# Reading a nanobody interface, side chain by side chain

The starting design is a nanobody modelled against a GIY-YIG domain-containing protein from Nitrosotalea. Every structure and binding outcome here comes from computation, and none has been measured.

The target sequence: MSYSDWMPFNKENIGKVPIKAGVYFLGSEHETTYIGASNNIHERLEEHMNSTDVCIKGTVSFCYHETLFPEAEEEKQLTAFQYEHGRLPKCNKSK

The starting nanobody: QVQLVESGGGLVQPGRSLRLSCAASGYTIRFFRMAWYRQAPGKQRELVASIFNKFFIKYADSVKGRFTISRDNGKNTVYLQMNSLKPEDTAVYYCNVGGNSYWGQGTQVTVSS

Folding the sequences together gives this model.
């Protein structure tokens, strides 16, 4: 499965996201700020677009990757981020 | 853990061009901000250029208009195209995942008449 390119975070681009299981990445101007998993990444990204969370509201771009194992892939990606940066993405709360 | 290998440095005359490559392995770097830094003898390492994605690219003022950072997702590789090179660009150039402390061996760029 291929990864999507980064896209501007808006309703038009979220409308193109498949109704599939996967992981997704929210970004600011300079870093990934949130990594999440869902059995329906389309719906989850719509929820984030309408979020009142101040950290999530700072999102300007996103991308995604379809996978049959979204929770396992999310854990892998969070672990990689933490290994490279010494922290979780700034919008990921304690899990 | 991502592994980064820089290449493409060399000795060139002022006004010439070089293209640096940063090949990554271990996992995809698509989701990370990538950067080129440089360090001249006796100086601190300084940011040259960074790329998070195609919408968010930054350059040091000293290289704007001369250097271009890019990435090729299919090759998991980041590039630095360096045009109109000056003696002041002489340094070891390092590729880095932005915000961490991991550094490769770098690639030497020497601009001398």
């Amino acid at each position: 499965m291929s990864y999507s390119d980064w896209m501007p975070f808006n309703k038009e681009n979220i409308g193109k996201v498949p109704i599939k299981a996967g992981v997704y990445f929210l970004g600011s101007e300079h870093e990934t700020t949130y990594i999440g998993a869902s059995n329906n990444i389309h719906e989850r990204l719509e929820e984030h677009m309408n979020s009142t969370d101040v950290c999530i509201k700072g999102t300007v771009s996103f991308c995604y990757h379809e996978t049959l194992f979204p929770e396992a892939e999310e854990e892998k990606q969070l672990t990689a981020f933490q290994y490279e940066h010494g922290r979780l993405p700034k919008c990921n709360k304690s899990k | 853990q991502v592994q980064l290998v820089e290449s493409g440095g060399g000795l060139v005359q002022p006004g010439r061009s070089l293209r640096l490559s940063c090949a990554a392995s271990g996992y995809t770097i698509r989701f990370f901000r990538m950067a080129w830094y440089r360090q001249a003898p006796g100086k601190q390492r300084e940011l040259v250029a960074s790329i998070f994605n195609k919408f968010f690219i930054k350059y040091a003022d000293s290289v704007k208009g001369r250097f271009t950072i890019s990435r090729d997702n299919g090759k998991n590789t980041v590039y630095l195209q360096m045009n109109s090179l000056k003696p002041e660009d002489t340094a070891v150039y390092y590729c880095n995942v932005g915000g961490n402390s991991y550094w490769g061996q770098g690639t030497q760029v020497t601009v001398s008449s």

Numbering runs sequentially along each chain, without an antibody scheme. The binder's F31, F52, N53 and F55 gather around target W6 and nearby loops and strands, while its F56 rests on target E29 and V60. The binder's V2, Y27, F32 and N100 meet a target helix carrying E84.

Each mutant is built on, and compared with, the best design so far: the working design.

## Around the target's W6

Does F31V make the nanobody a weaker binder? No, it is predicted to be a stronger one. In CDR1, phenylalanine lies against target Y3, W6, F25 and C63. Valine gives up C63 but keeps the others, along with the backbone hydrogen bond to target T32. The binder's F55 also gains contact with target W6, and its V97 with target E84, so the smaller side chain may let the surfaces settle together. F31V joins the working design.

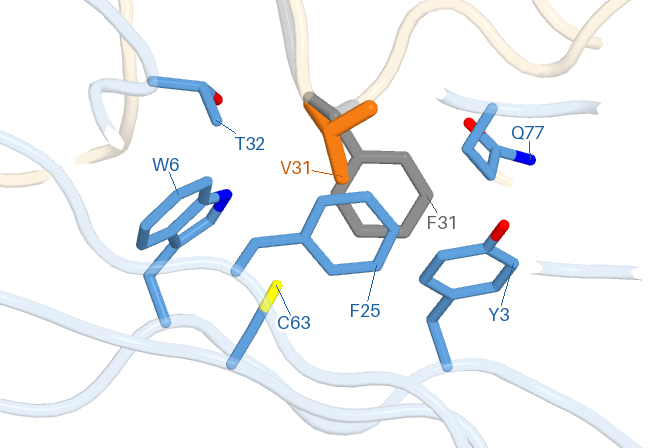
F31V beside target Y3, W6, F25 and C63, with the old side chain gray, the new one orange and the target blue. Throughout, dashed lines are the polar contacts of just the one model drawn; some don't hold up in repeat predictions, and the text doesn't count them.

What is the predicted effect of F55L on binding? Negative. This CDR2 phenylalanine covers target W6, M7 and P8, and leucine reaches only M7 and P8. A broad ring probably suits the flat tryptophan better, and F55 stays.

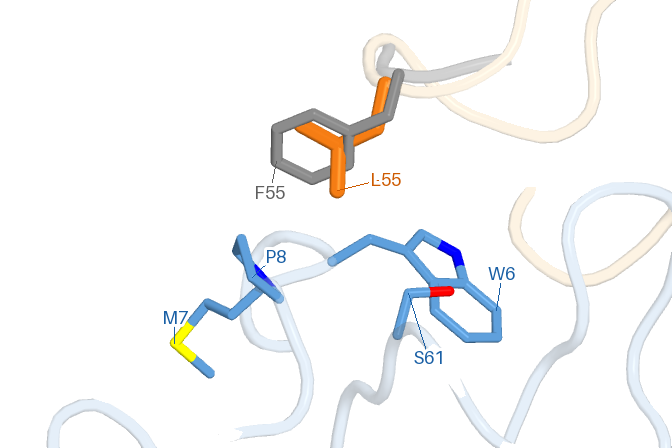
F55L with target W6, M7 and P8.

## The helix and the H30 loop

Should we expect N100Y to bind worse than the working design? Yes, it is predicted to. In the current model, this CDR3 asparagine has no lasting hold on the target, and tyrosine only grazes target E84. The extra bulk apparently buys nothing, though the contacts do not explain the decline.

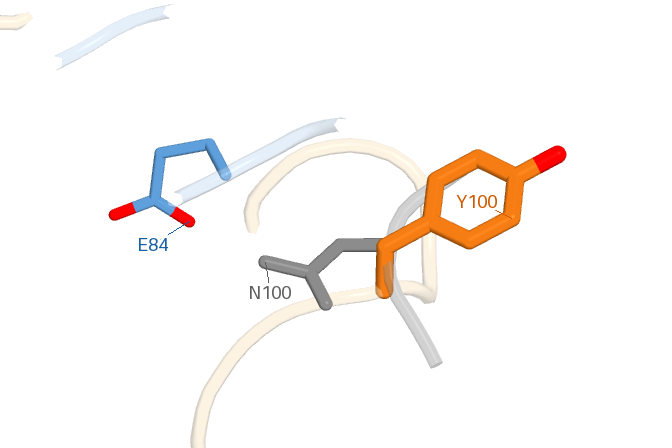
N100Y near target E84.

Does F32Y+K58R belong in an affinity-maturation round? Yes, it boosts predicted binding. In CDR1, Y32 keeps the old ring's contacts with target F81, E84 and H85 but leaves A80. In CDR2, arginine hydrogen-bonds to target H30, which lysine only brushed. The binder's V97 meanwhile eases off target E84. This mutant alone cannot divide the credit, and both changes carry forward.

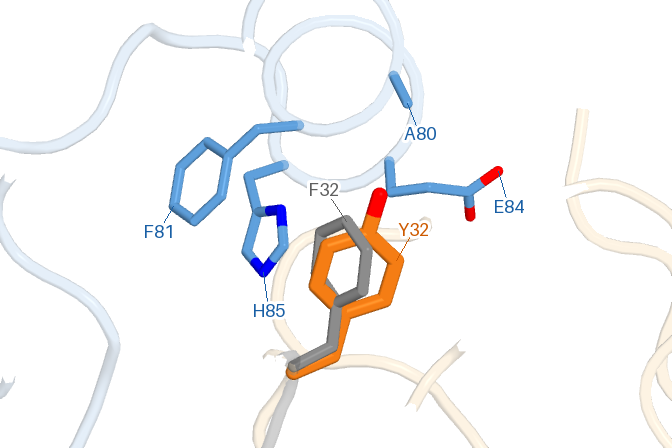
F32Y against target A80, F81, E84 and H85.

Is F52N deleterious? Yes, severely so in the prediction. CDR2's F52 nestles among target W6, G27, H30, E31 and T32, whereas the asparagine mutant cannot be placed reliably on the target. A small polar amide probably cannot fill in for the ring.

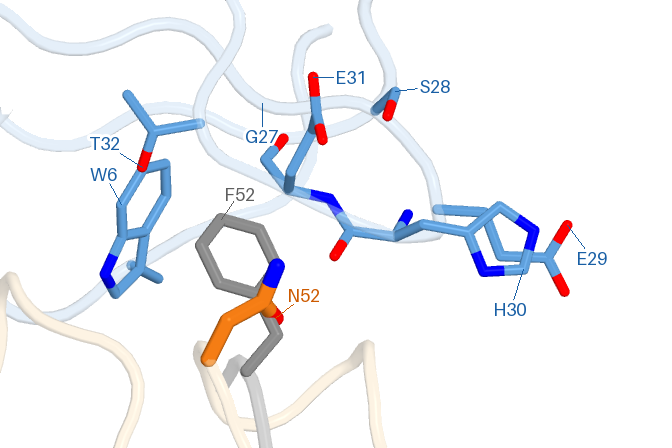
F52N with target W6 and the stretch from G27 to T32.

Would dropping Y32T mean missing a better binder? No, predicted binding falls sharply. Threonine hydrogen-bonds to target E84 but loses the ring's packing along the helix. The binder also loses hydrogen bonds from V2 to target E84 and from R33 to target H30, plus T28's contact with target Y3. The ring may brace much of the interface.

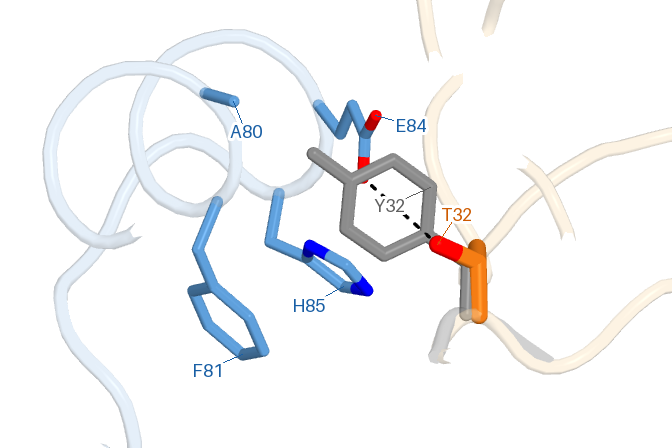
Y32T beside target F81, E84 and H85.

Does Y32D+F52T weaken binding? Yes, the prediction is far weaker, with no dependable bound arrangement. The binder gives up both its ring on the helix and its ring by target W6. Aspartate could also repel target E84, but this pair cannot separate the causes.

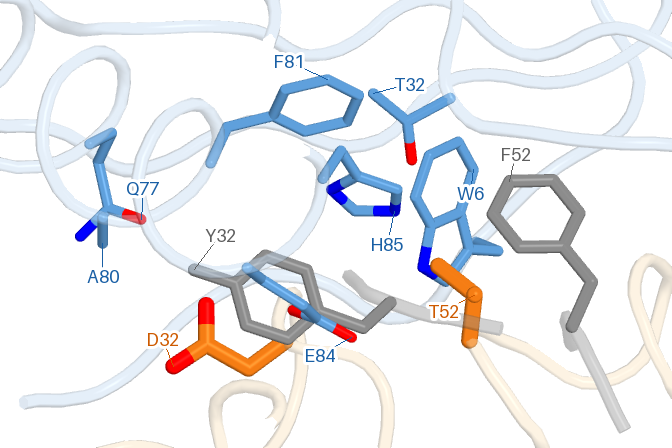
Y32D+F52T with target W6, T32, F81, E84 and H85.

## CDR2 and its CDR3 partners

What is the modelled effect of N53L+G98N? Negative, and strongly so. CDR2's N53 touches target W6 and hydrogen-bonds to target S61, which leucine's side chain cannot do. CDR3's G98 skims target H85, where asparagine might crowd the helix. The mutant has no trustworthy placement, and either change could be responsible.

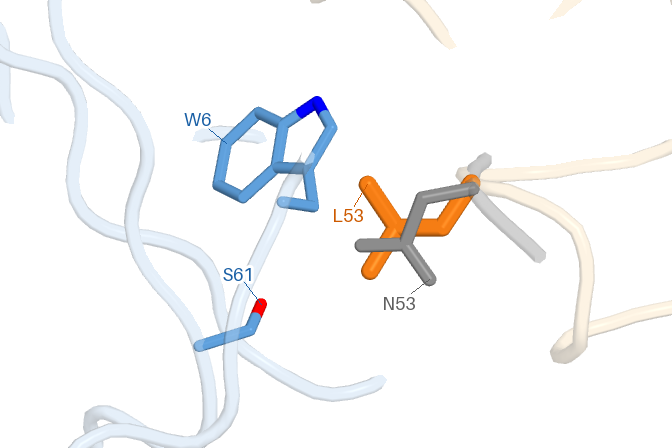
N53L with target W6 and S61.

Should F56L bind worse than the working design? Yes, far worse by prediction. CDR2's F56 lies across target E29 and V60, and with leucine the model finds no convincing fit. Being hydrophobic does not seem to be enough here.

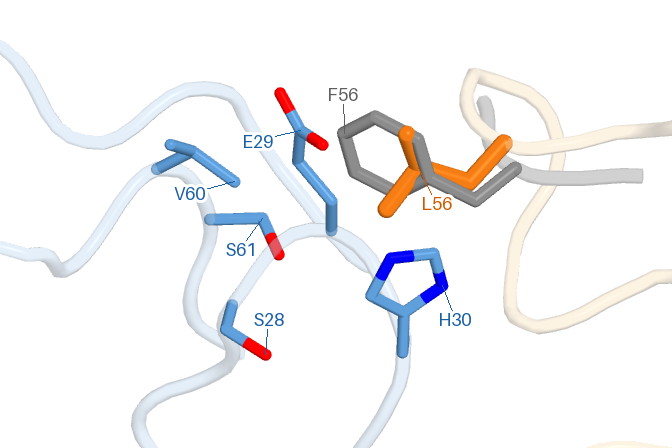
F56L near target E29, H30 and V60.

Is F52W one for affinity maturation? No, it greatly undermines predicted binding. Tryptophan keeps aromatic character, yet no reliable complex emerges. The space phenylalanine fills between target W6 and the H30 loop may be too tight for a double ring.

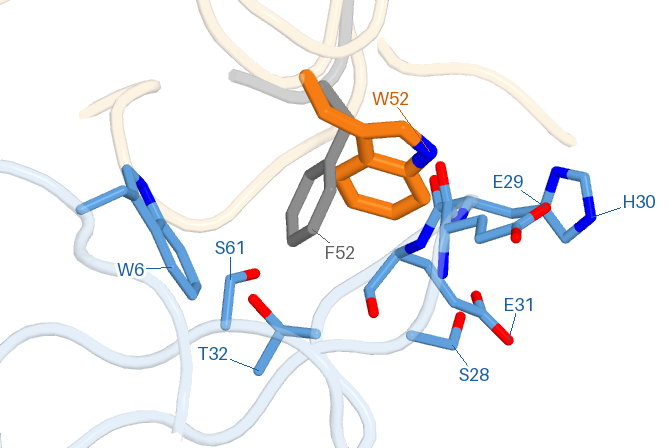
F52W laid onto the earlier design's pose, with target W6 and S28 through T32.

Is R58L+V97K harmful to binding? Yes, it is predicted to be very harmful. Leucine cannot make R58's hydrogen bond to target H30, and lysine puts a long, charged chain where CDR3's V97 lightly meets target E84 and H85. A salt bridge to that glutamate might look plausible, but the binding mode becomes uncertain, and neither change can be singled out.

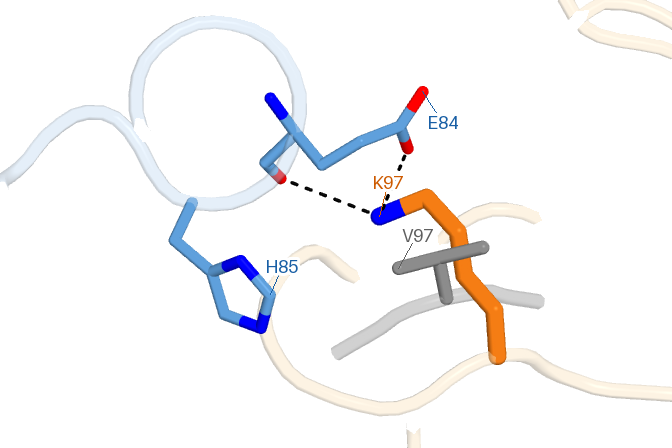
V97K beside target E84 and H85.

## Positions 32 and 52

If we dropped Y32F, would we miss a better binder? No, computed binding declines. Phenylalanine keeps target F81, E84 and H85 and regains A80, yet does worse. Since R58 remains, this reversal isolates a benefit from tyrosine's hydroxyl. It may suit the helix's polar side chains, though no hydrogen bond appears to explain it.

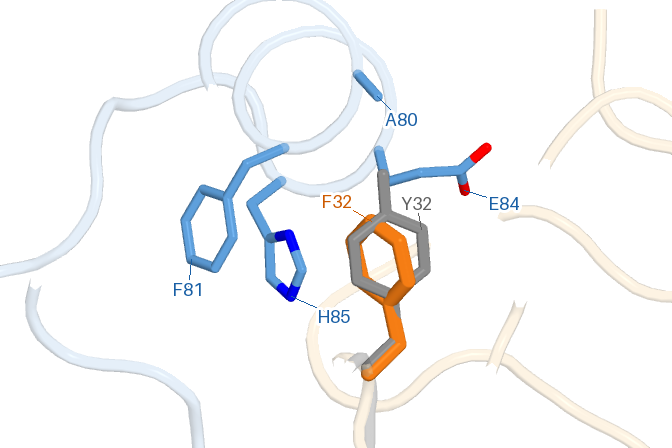
Y32F with target A80, F81, E84 and H85.

Does F52I make a weaker binder? Yes, a much weaker one in the model, with no credible docked position. Isoleucine is hydrophobic, but its branched shape probably cannot copy the flat ring's fit between target W6 and the H30 loop.

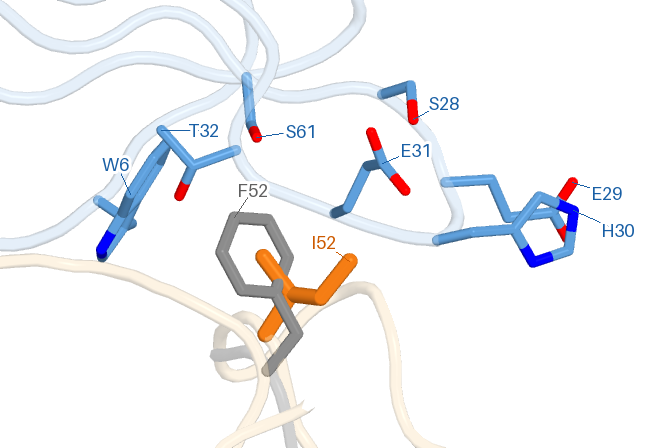
F52I among target W6, H30, E31 and T32.

What does F52T do to predicted binding? Harm, and a great deal of it. Short, polar threonine replaces the ring beside target W6, and again the complex cannot be modelled with confidence. This change suffices for a collapse, so the earlier Y32D+F52T result says little about aspartate.

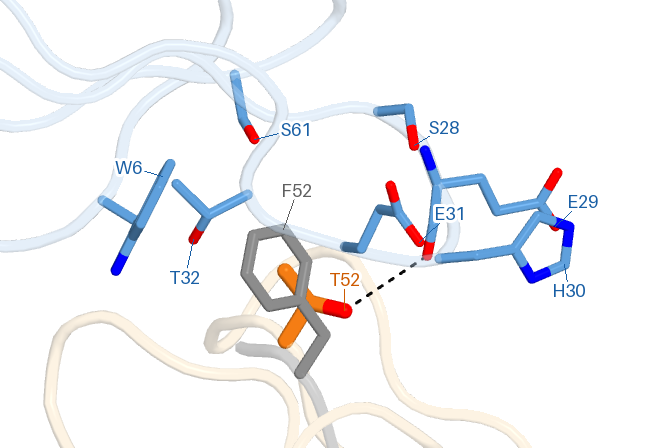
F52T with target W6 and S28 through T32.

## The edges of the interface

Would F56V be expected to bind worse than the working design? Yes, it is predicted to be weaker. Valine keeps target E29 but loses V60, while the binder's V97 picks up target H85. Both aliphatic replacements suggest that the ring's breadth matters, but the contacts do not explain why valine costs less than leucine.

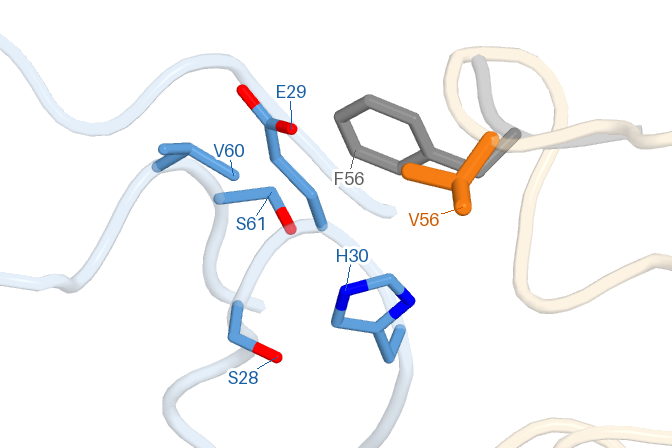
F56V beside target E29 and V60.

Should N53E+F55M go into affinity maturation? No, it lowers predicted binding. Glutamate preserves both the contact with target W6 and the hydrogen bond to target S61, but methionine loses F55's hold on target W6, M7 and P8. New contacts from the binder's R30, V97 and N100, to target S4, H85 and E84 respectively, do not compensate. Losing the ring is a plausible cause, as with F55L, though glutamate may contribute.

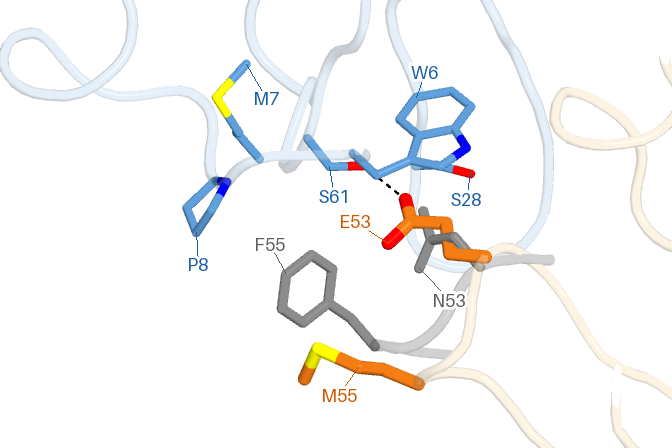
N53E+F55M with target W6, M7, P8 and S61.

Is Y27Q deleterious? No, it is predicted to be advantageous. In the working design, this CDR1 tyrosine rests only on target A80, and glutamine does the same. A slimmer polar side chain may suit this edge of the helix, though the unchanged contact leaves the gain unexplained. Y27Q is kept.

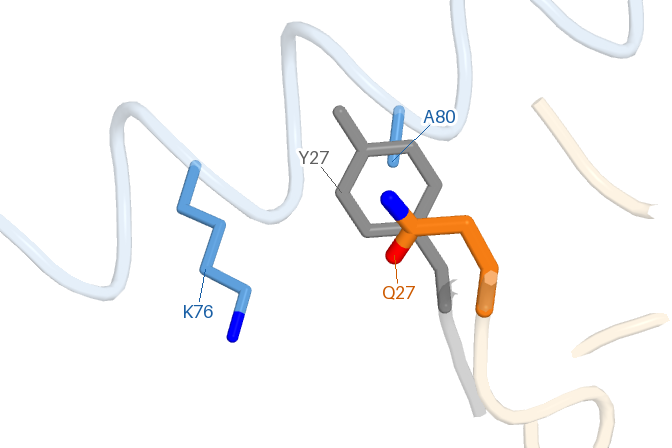
Y27Q next to target K76 and A80.

## What this target wants

The best design overall carries Y27Q+F31V+F32Y+K58R. It has a confidently modelled interface and is predicted to bind far better than the start.

Its sequence: QVQLVESGGGLVQPGRSLRLSCAASGQTIRVYRMAWYRQAPGKQRELVASIFNKFFIRYADSVKGRFTISRDNGKNTVYLQMNSLKPEDTAVYYCNVGGNSYWGQGTQVTVSS

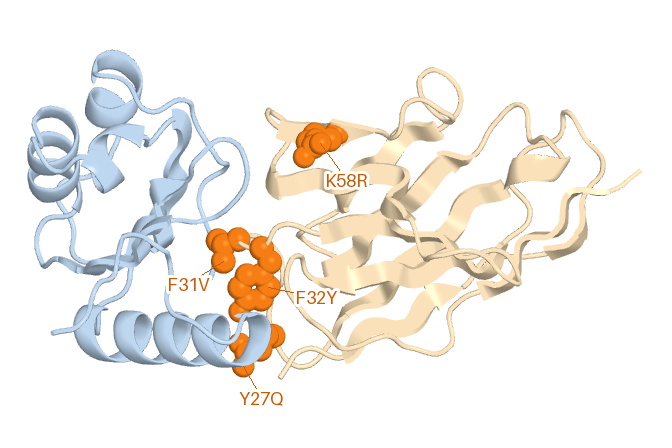
The final complex, with the target pale blue, the binder pale orange and the changed side chains as orange spheres.

The predictions favor phenylalanine at three binder positions: 52 between target W6 and the H30 loop, 55 over target W6, M7 and P8, and 56 across target E29 and V60. Position 52 looks especially strict, tolerating none of the polar, branched or larger replacements tried.

On the target helix, they favor tyrosine at binder position 32, against F81, E84 and H85. Elsewhere smaller side chains do better, with valine at binder position 31 and glutamine at 27.

The final model also has hydrogen bonds from binder N53 to target S61, and from binder N100 and V2's backbone to target E84. The case for the binder's R58 is less certain, since it was never changed alone and its bond to target H30 is not a feature of the final interface.

The predictions argue against trading the anchoring rings for aliphatic or small polar side chains, and against tyrosine at binder position 100. The remaining CDR3 changes are suspect only as parts of pairs. Overall, they favor keeping rings that span several target residues, with side chains whose shape fits as well as their chemistry.